Interviewer: The target is a HEPN domain-containing protein from Bacteroidales: MSMNAEDIKAVVIYRKEKAYVTLREAEDMIATEHWNLAMQRLYYACFYMASALLISAGIKAHTHNGVIGQLGLNYVSKGHLTKEEGRLYSRLLQNRITGDYNDFFDFESEDVLPLIKPVKNLLAHLDDLIKLD

The starting minibinder is: QKVDWEDLAEEAYKIIYEDDSYNLEKFIKAFYSLIAEEGSEDYVSKEEKKELLEEALESTDNEKLKEILKEALENL

Predicted structure:
Amino acid sequence: MSMNAEDIKAVVIYRKEKAYVTLREAEDMIATEHWNLAMQRLYYACFYMASALLISAGIKAHTHNGVIGQLGLNYVSKGHLTKEEGRLYSRLLQNRITGDYNDFFDFESEDVLPLIKPVKNLLAHLDDLIKLD
Amino acid sequence: QKVDWEDLAEEAYKIIYEDDSYNLEKFIKAFYSLIAEEGSEDYVSKEEKKELLEEALESTDNEKLKEILKEALENL
């Protein structure tokens, strides 16, 4: 189904809001010391915001690896995002996979807490790149 | 268990994003060509995929990344 500009704008706003809700969920998981869930929520917050950015730019990506690939091709390689930001996204994706597929791996506070500020900064940067019109 | 394009791309991205010396456009383009949906604007022919992967293979001396690239070429 093709979407008009107003529908695209609504989806972008919804995805952006979902990213911030997901960040708050990560903070709740941190407060209750659920480190694996916190790590997962940090990744998904970035995934939803990155998805919003790609949709706003008319760039199709339907999978986790599609999103990171398009971020690399259209933003990191072109200097709109830093290589450090690309690396953070890649590490979050890896951490989500490790947590999802490795029942014997548990993250600790020292794995999660240092990521909070970098994730908030990445979310803000992705948000700033979104152009709605 | 089994190798698929998404798994290969993921393992490659882990290496490519960690080392600032990699040309992100070259390496991501090669692996993204494997996961792009048929019919999308990003989809390229098998011949073009092979060229992208071979150029990437010639551009790295990282043994793990070379193994990933060779596996992709063998299964293309």

Designer: All structures and effects on binding here are computed, not measured.

Interviewer: The first candidate changes the binder with Glu6→Leu. What happens?

Designer: It is far less likely to bind, by the model. Glu6, in the first helix, hydrogen-bonds to the target's Thr63 and Asn65. Leucine's side chain cannot do that, which may be why the model finds no reliable placement for this binder.

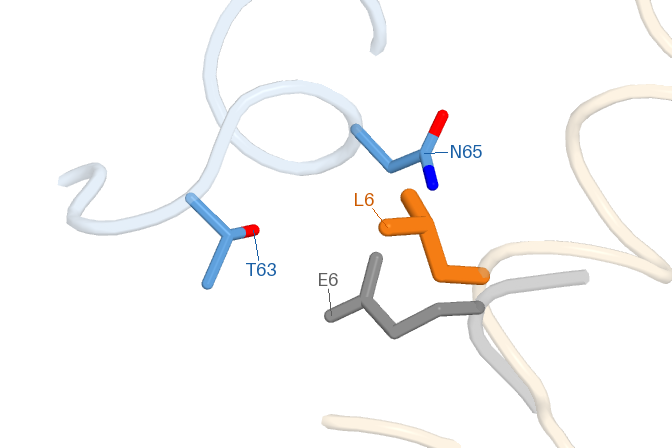
Glu6→Leu, overlaid on the earlier pose near Thr63 and Asn65, with the old side chain gray, the new one orange and target residues blue. These views use one predicted model apiece and draw its polar contacts as dashes; only those that persist from model to model count as bonds in the text.

Interviewer: And Glu18→Phe, further along that helix?

Designer: Predicted binding is much weaker, and the docking becomes uncertain. Glu18 rests against the target's Arg87 and forms a salt bridge with Arg91. A neutral ring gives up that charge pairing, a likely cause.

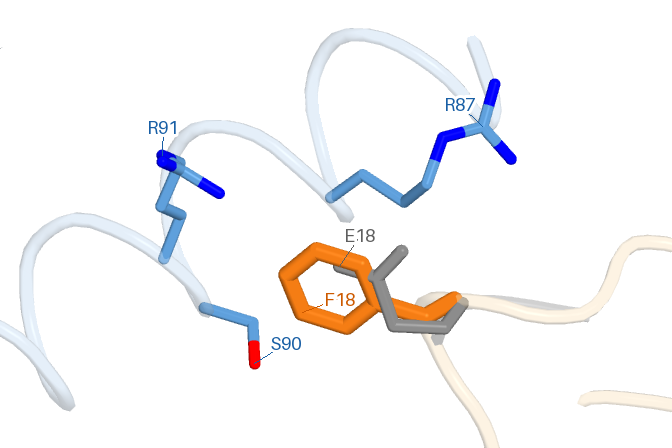
Glu18→Phe beside the target's Arg87, Ser90 and Arg91.

Interviewer: What about Glu10→Leu?

Designer: The prediction hardly moves, so the starting design remains the running best. This first-helix position trades the target's Ile97 for Asn65 and Leu93. Meanwhile the binder's Glu6, Tyr17 and Leu24 lose some contact, perhaps cancelling any gain.

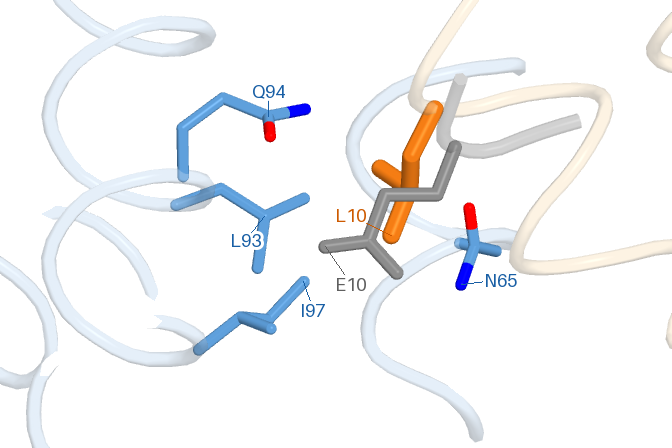
Glu10→Leu with the target's Asn65, Leu93, Gln94 and Ile97.

Interviewer: How does Glu6→Lys fare?

Designer: By the model, it is much less likely to bind, with no dependable pose. Lysine is polar, but its side chain donates hydrogen bonds where glutamate accepts them. The target's Thr63 and Asn65 may need an acceptor here.

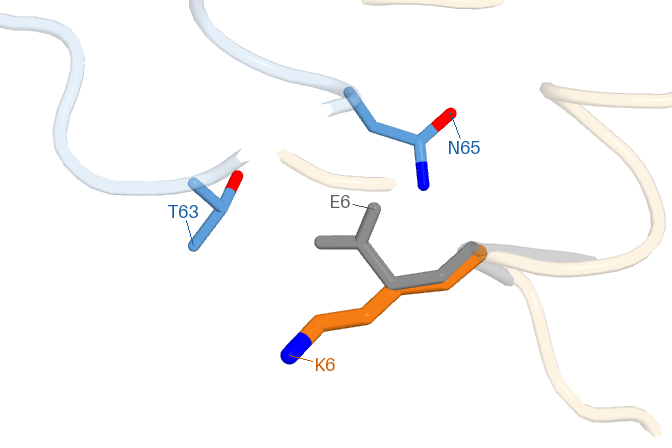
Glu6→Lys near the target's Thr63 and Asn65.

Interviewer: Next come Leu24→Phe and Glu37→Asn together.

Designer: This candidate is predicted to bind more tightly and becomes the running best. In the second helix, Phe24 keeps leucine's contacts with the target's Val76 and Lys83 and also reaches Gly72 and Ser77. In the following loop, Asn37 hydrogen-bonds to the target's His62, which glutamate only grazed. The binder's Glu25 and Lys29 also gain contact with the target's Ser77 and Leu73, respectively. Fuller packing and the new bond could both help, and neither mutation can take the credit alone.

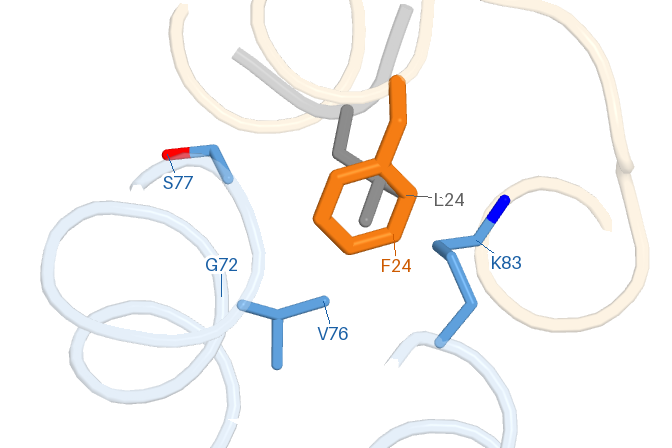
Leu24→Phe among the target's Gly72, Val76, Ser77 and Lys83.

Interviewer: On that background, what does Tyr13→Phe do?

Designer: Predicted binding tightens, and the mutation is carried forward. Both rings lie against the target's Asn65, Ile68 and Gly69. Nearby, the binder's Glu10 gains contact with Asn65, while Glu6 loses its hydrogen bond to Thr63. These contacts don't clearly explain the gain, though shedding a hydroxyl with no evident partner may make the ring easier to bury.

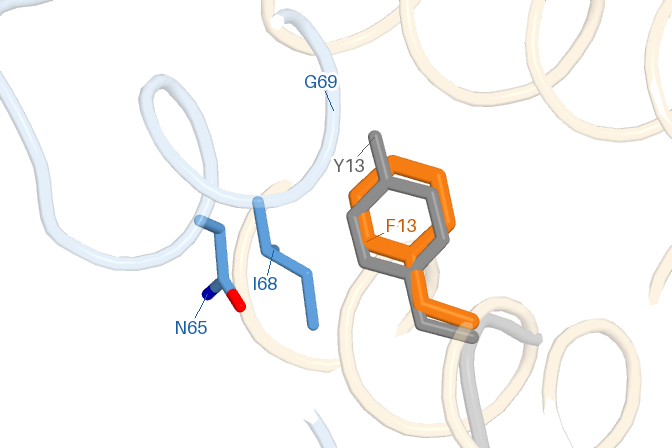
Tyr13→Phe against the target's Asn65, Ile68 and Gly69.

Interviewer: And Glu10→Leu, now with Phe13 present?

Designer: This time the candidate is predicted to bind more weakly than the running best. Glutamate touches the target's Asn65, whereas leucine also reaches Leu93, Gln94 and Ile97. The contacts don't account for the decline, and touching more of the target is no guarantee of improvement.

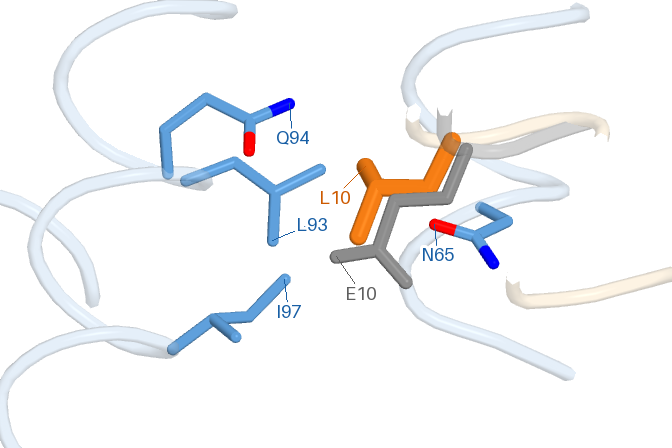
Glu10→Leu near the target's Asn65, Leu93, Gln94 and Ile97.

Interviewer: What follows from combining Phe24→Asn with Asn37→Glu?

Designer: The model makes binding far less likely and cannot settle on a pose. A small polar side chain replaces the ring covering the target's Gly72, Val76, Ser77 and Lys83, while Asn37 by now only brushes His62. Since the starting design docks with Glu37, I suspect position 24, but the pair doesn't isolate it.

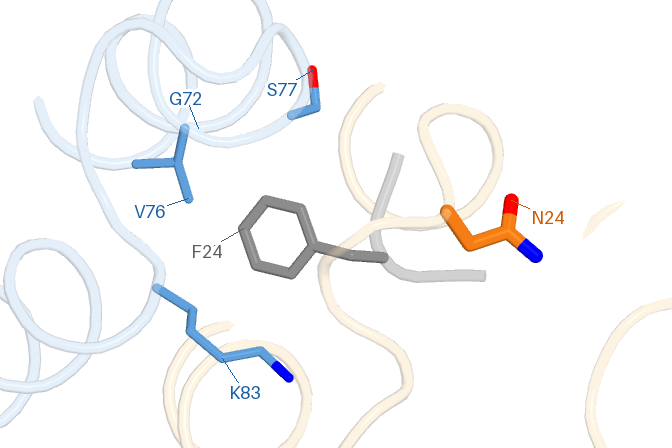
Phe24→Asn by the target's Gly72, Val76, Ser77 and Lys83.

Interviewer: How does Glu6→Lys behave in the current running best?

Designer: It is predicted to bind more weakly. Glutamate touches the target's Thr63 and hydrogen-bonds to Asn65, while lysine merely skims Asn65. That again suggests a need for an acceptor.

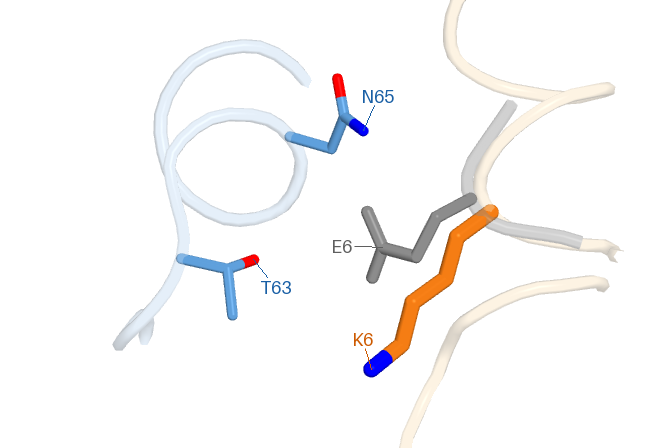
Glu6→Lys beside the target's Thr63 and Asn65.

Interviewer: And Glu25→Met, in the second helix?

Designer: Binding becomes much less likely, by the model, and the placement is unreliable. Glu25 rests on the target's Ser77, next to Lys78. That polar, positive spot may suit an acid better than methionine, although the modest contact hardly explains so large a drop.

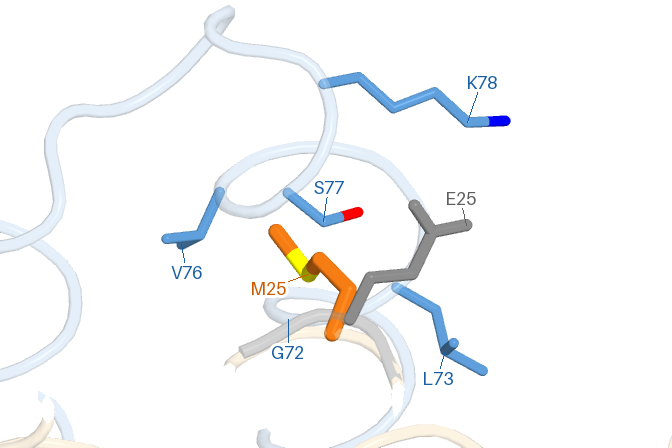
Glu25→Met, overlaid on the earlier pose near the target's Val76, Ser77 and Lys78.

Interviewer: What does Phe13→Gln give?

Designer: Far weaker predicted binding. Glutamine keeps the target's Ile68 but loses Asn65 and Gly69. The binder's Tyr17 also loses its hydrogen bonds to the backbone of the target's Ile68 and Gly72, and new bonds from Ile16 and Asp20 to the target's Lys83 don't compensate. A ring at 13 probably both covers this surface and helps seat Tyr17.

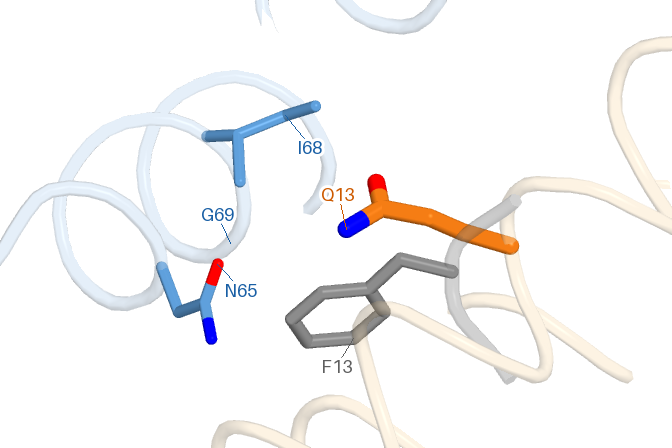
Phe13→Gln with the target's Asn65, Ile68 and Gly69.

Interviewer: What about Ser40→Asp, in the loop after the second helix?

Designer: The model rates it more likely to bind, making it the running best. Serine has no lasting contact, but aspartate meets the target's Lys60 and hydrogen-bonds to His62. Its negative charge plausibly suits that pair. The binder's Glu6 also regains its bond to Thr63, while Ile28 and Asn37 settle against the target's Gly69 and His62, respectively.

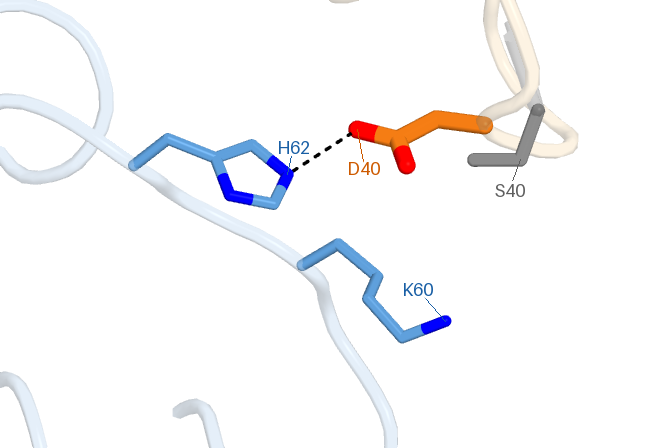
Ser40→Asp beside the target's Lys60 and His62.

Interviewer: Then Asp40→Asn?

Designer: Predicted binding weakens. Asparagine loses the bond to the target's His62 and scarcely reaches Lys60, and the binder's Asn37 slips off His62. Because the shape is so similar, this points to the charged carboxylate as the useful feature.

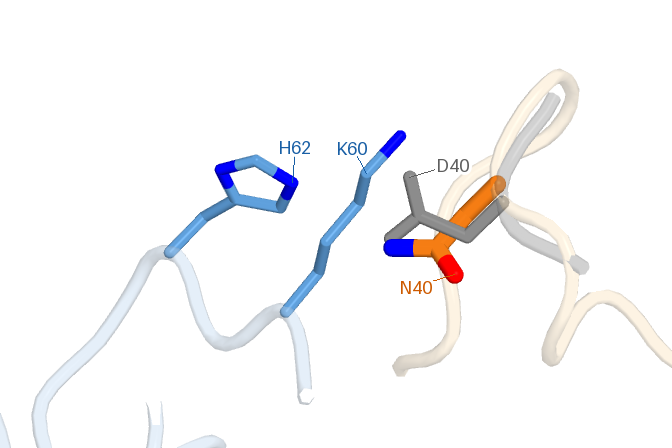
Asp40→Asn near the target's Lys60 and His62.

Interviewer: How about Ile28→Thr, in the second helix?

Designer: It is about equally likely to bind, by the model, so Ile28 stays. Both side chains sit against the target's Gly69, Gly72 and Leu73. Both branch close to the backbone, so shape may matter more here than being entirely nonpolar.

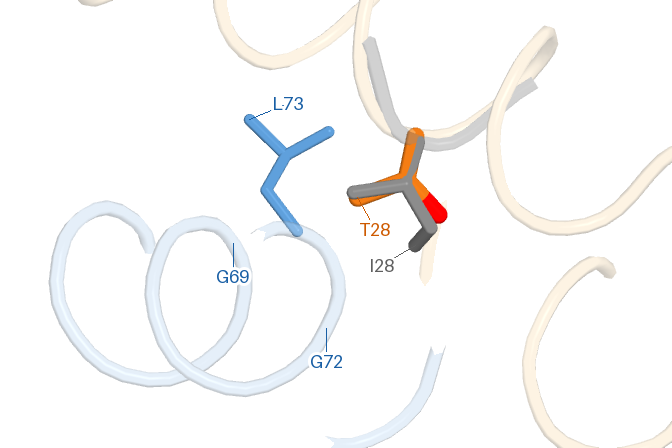
Ile28→Thr against the target's Gly69, Gly72 and Leu73.

Interviewer: And Asn37→His?

Designer: Predicted binding is essentially unchanged, and Asn37 is kept. Either loop residue leans on the target's His62. The binder's Ile16 and Asp40 gain contact while Ile28 and Tyr32 lose some, apparently an even trade.

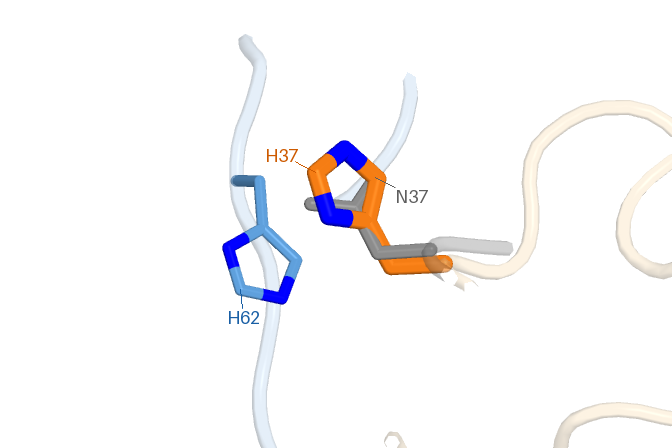
Asn37→His beside the target's His62.

Interviewer: What happens with Glu6→Arg?

Designer: It is predicted to bind far more weakly. Arginine loses the hydrogen bonds to the target's Thr63 and Asn65, only brushing the latter. Further off, the binder's Asp20 loses its salt bridge to Arg87, and Asn37 and Asp40 lose contacts with His62. Glu6 may therefore help position the whole binder.

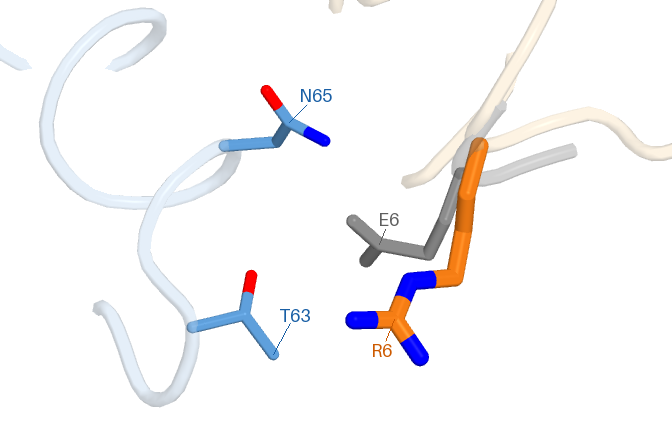
Glu6→Arg near the target's Thr63 and Asn65.

Interviewer: And Asp40→Gly?

Designer: The model finds binding less likely. With no side chain, glycine gives up the target's Lys60 and His62, the probable cause. The binder's Tyr32 also leaves the target's Gly66, though Ile16 gains a backbone bond to Lys83.

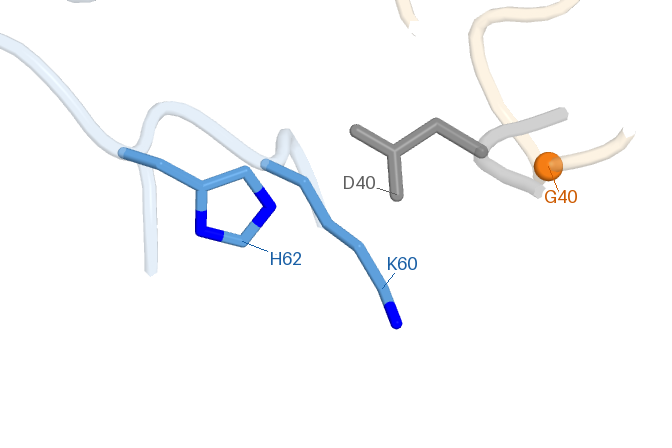
Asp40→Gly by the target's Lys60 and His62.

Interviewer: What about Asp40→Ala?

Designer: That also binds more weakly in the prediction. Alanine holds neither Lys60 nor His62 of the target. The binder's Glu41 picks up Lys60, but Glu6 loses Thr63 and Tyr32 loses Gly66. Like serine, asparagine and glycine, alanine lacks the carboxylate this spot seems to favor.

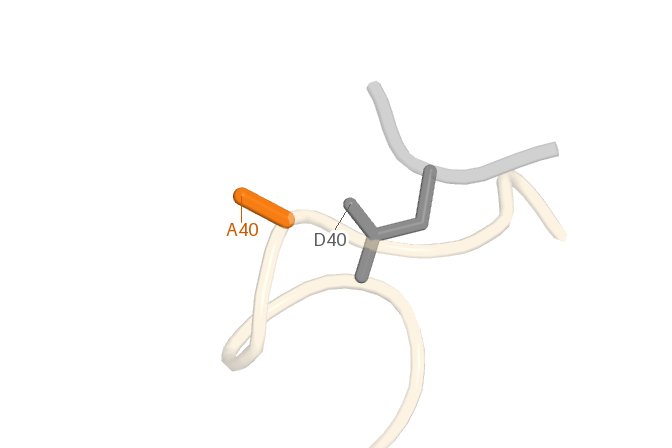
Asp40→Ala, with the earlier binder overlaid on the new pose and no target residue close enough to draw.

Interviewer: Which design comes out best overall?

Designer: The one carrying Tyr13→Phe, Leu24→Phe, Glu37→Asn and Ser40→Asp. It has a confidently modelled interface and is predicted to bind far more tightly than the starting design.

Its sequence is: QKVDWEDLAEEAFKIIYEDDSYNFEKFIKAFYSLIANEGDEDYVSKEEKKELLEEALESTDNEKLKEILKEALENL

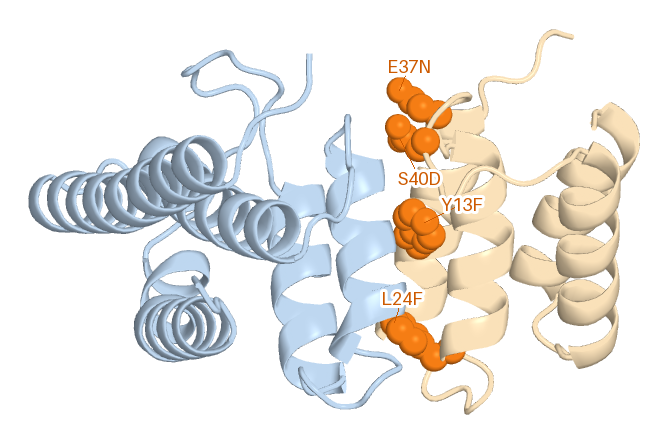
The final complex, with the target pale blue, the binder pale orange and the side chains changed from the start as orange spheres.

Interviewer: So what does this target want from a binder?

Designer: The predictions favor a nonpolar center laid over the target's glycine-rich helix, where absent side chains leave room for close packing. Phenylalanine suits binder position 13 and, with less direct evidence, 24. Position 28 accepts isoleucine or threonine. Tyr17 and Tyr32 add packing and hydrogen bonds, though neither is varied here.

Around that center, they favor acids: Glu6 for the target's Thr63 and Asn65, Glu18 for Arg87 and Arg91, Glu25 for Ser77 and Lys78, and Asp40 for Lys60 and His62. Binder position 37 takes asparagine or histidine equally well.

The predictions argue against positive charge at 6, greasy replacements at 6, 18 or 25, and neutral residues at 40. Leucine at 10 offers no advantage, and swapping the ring at 13, and probably 24, for a polar amide is best avoided.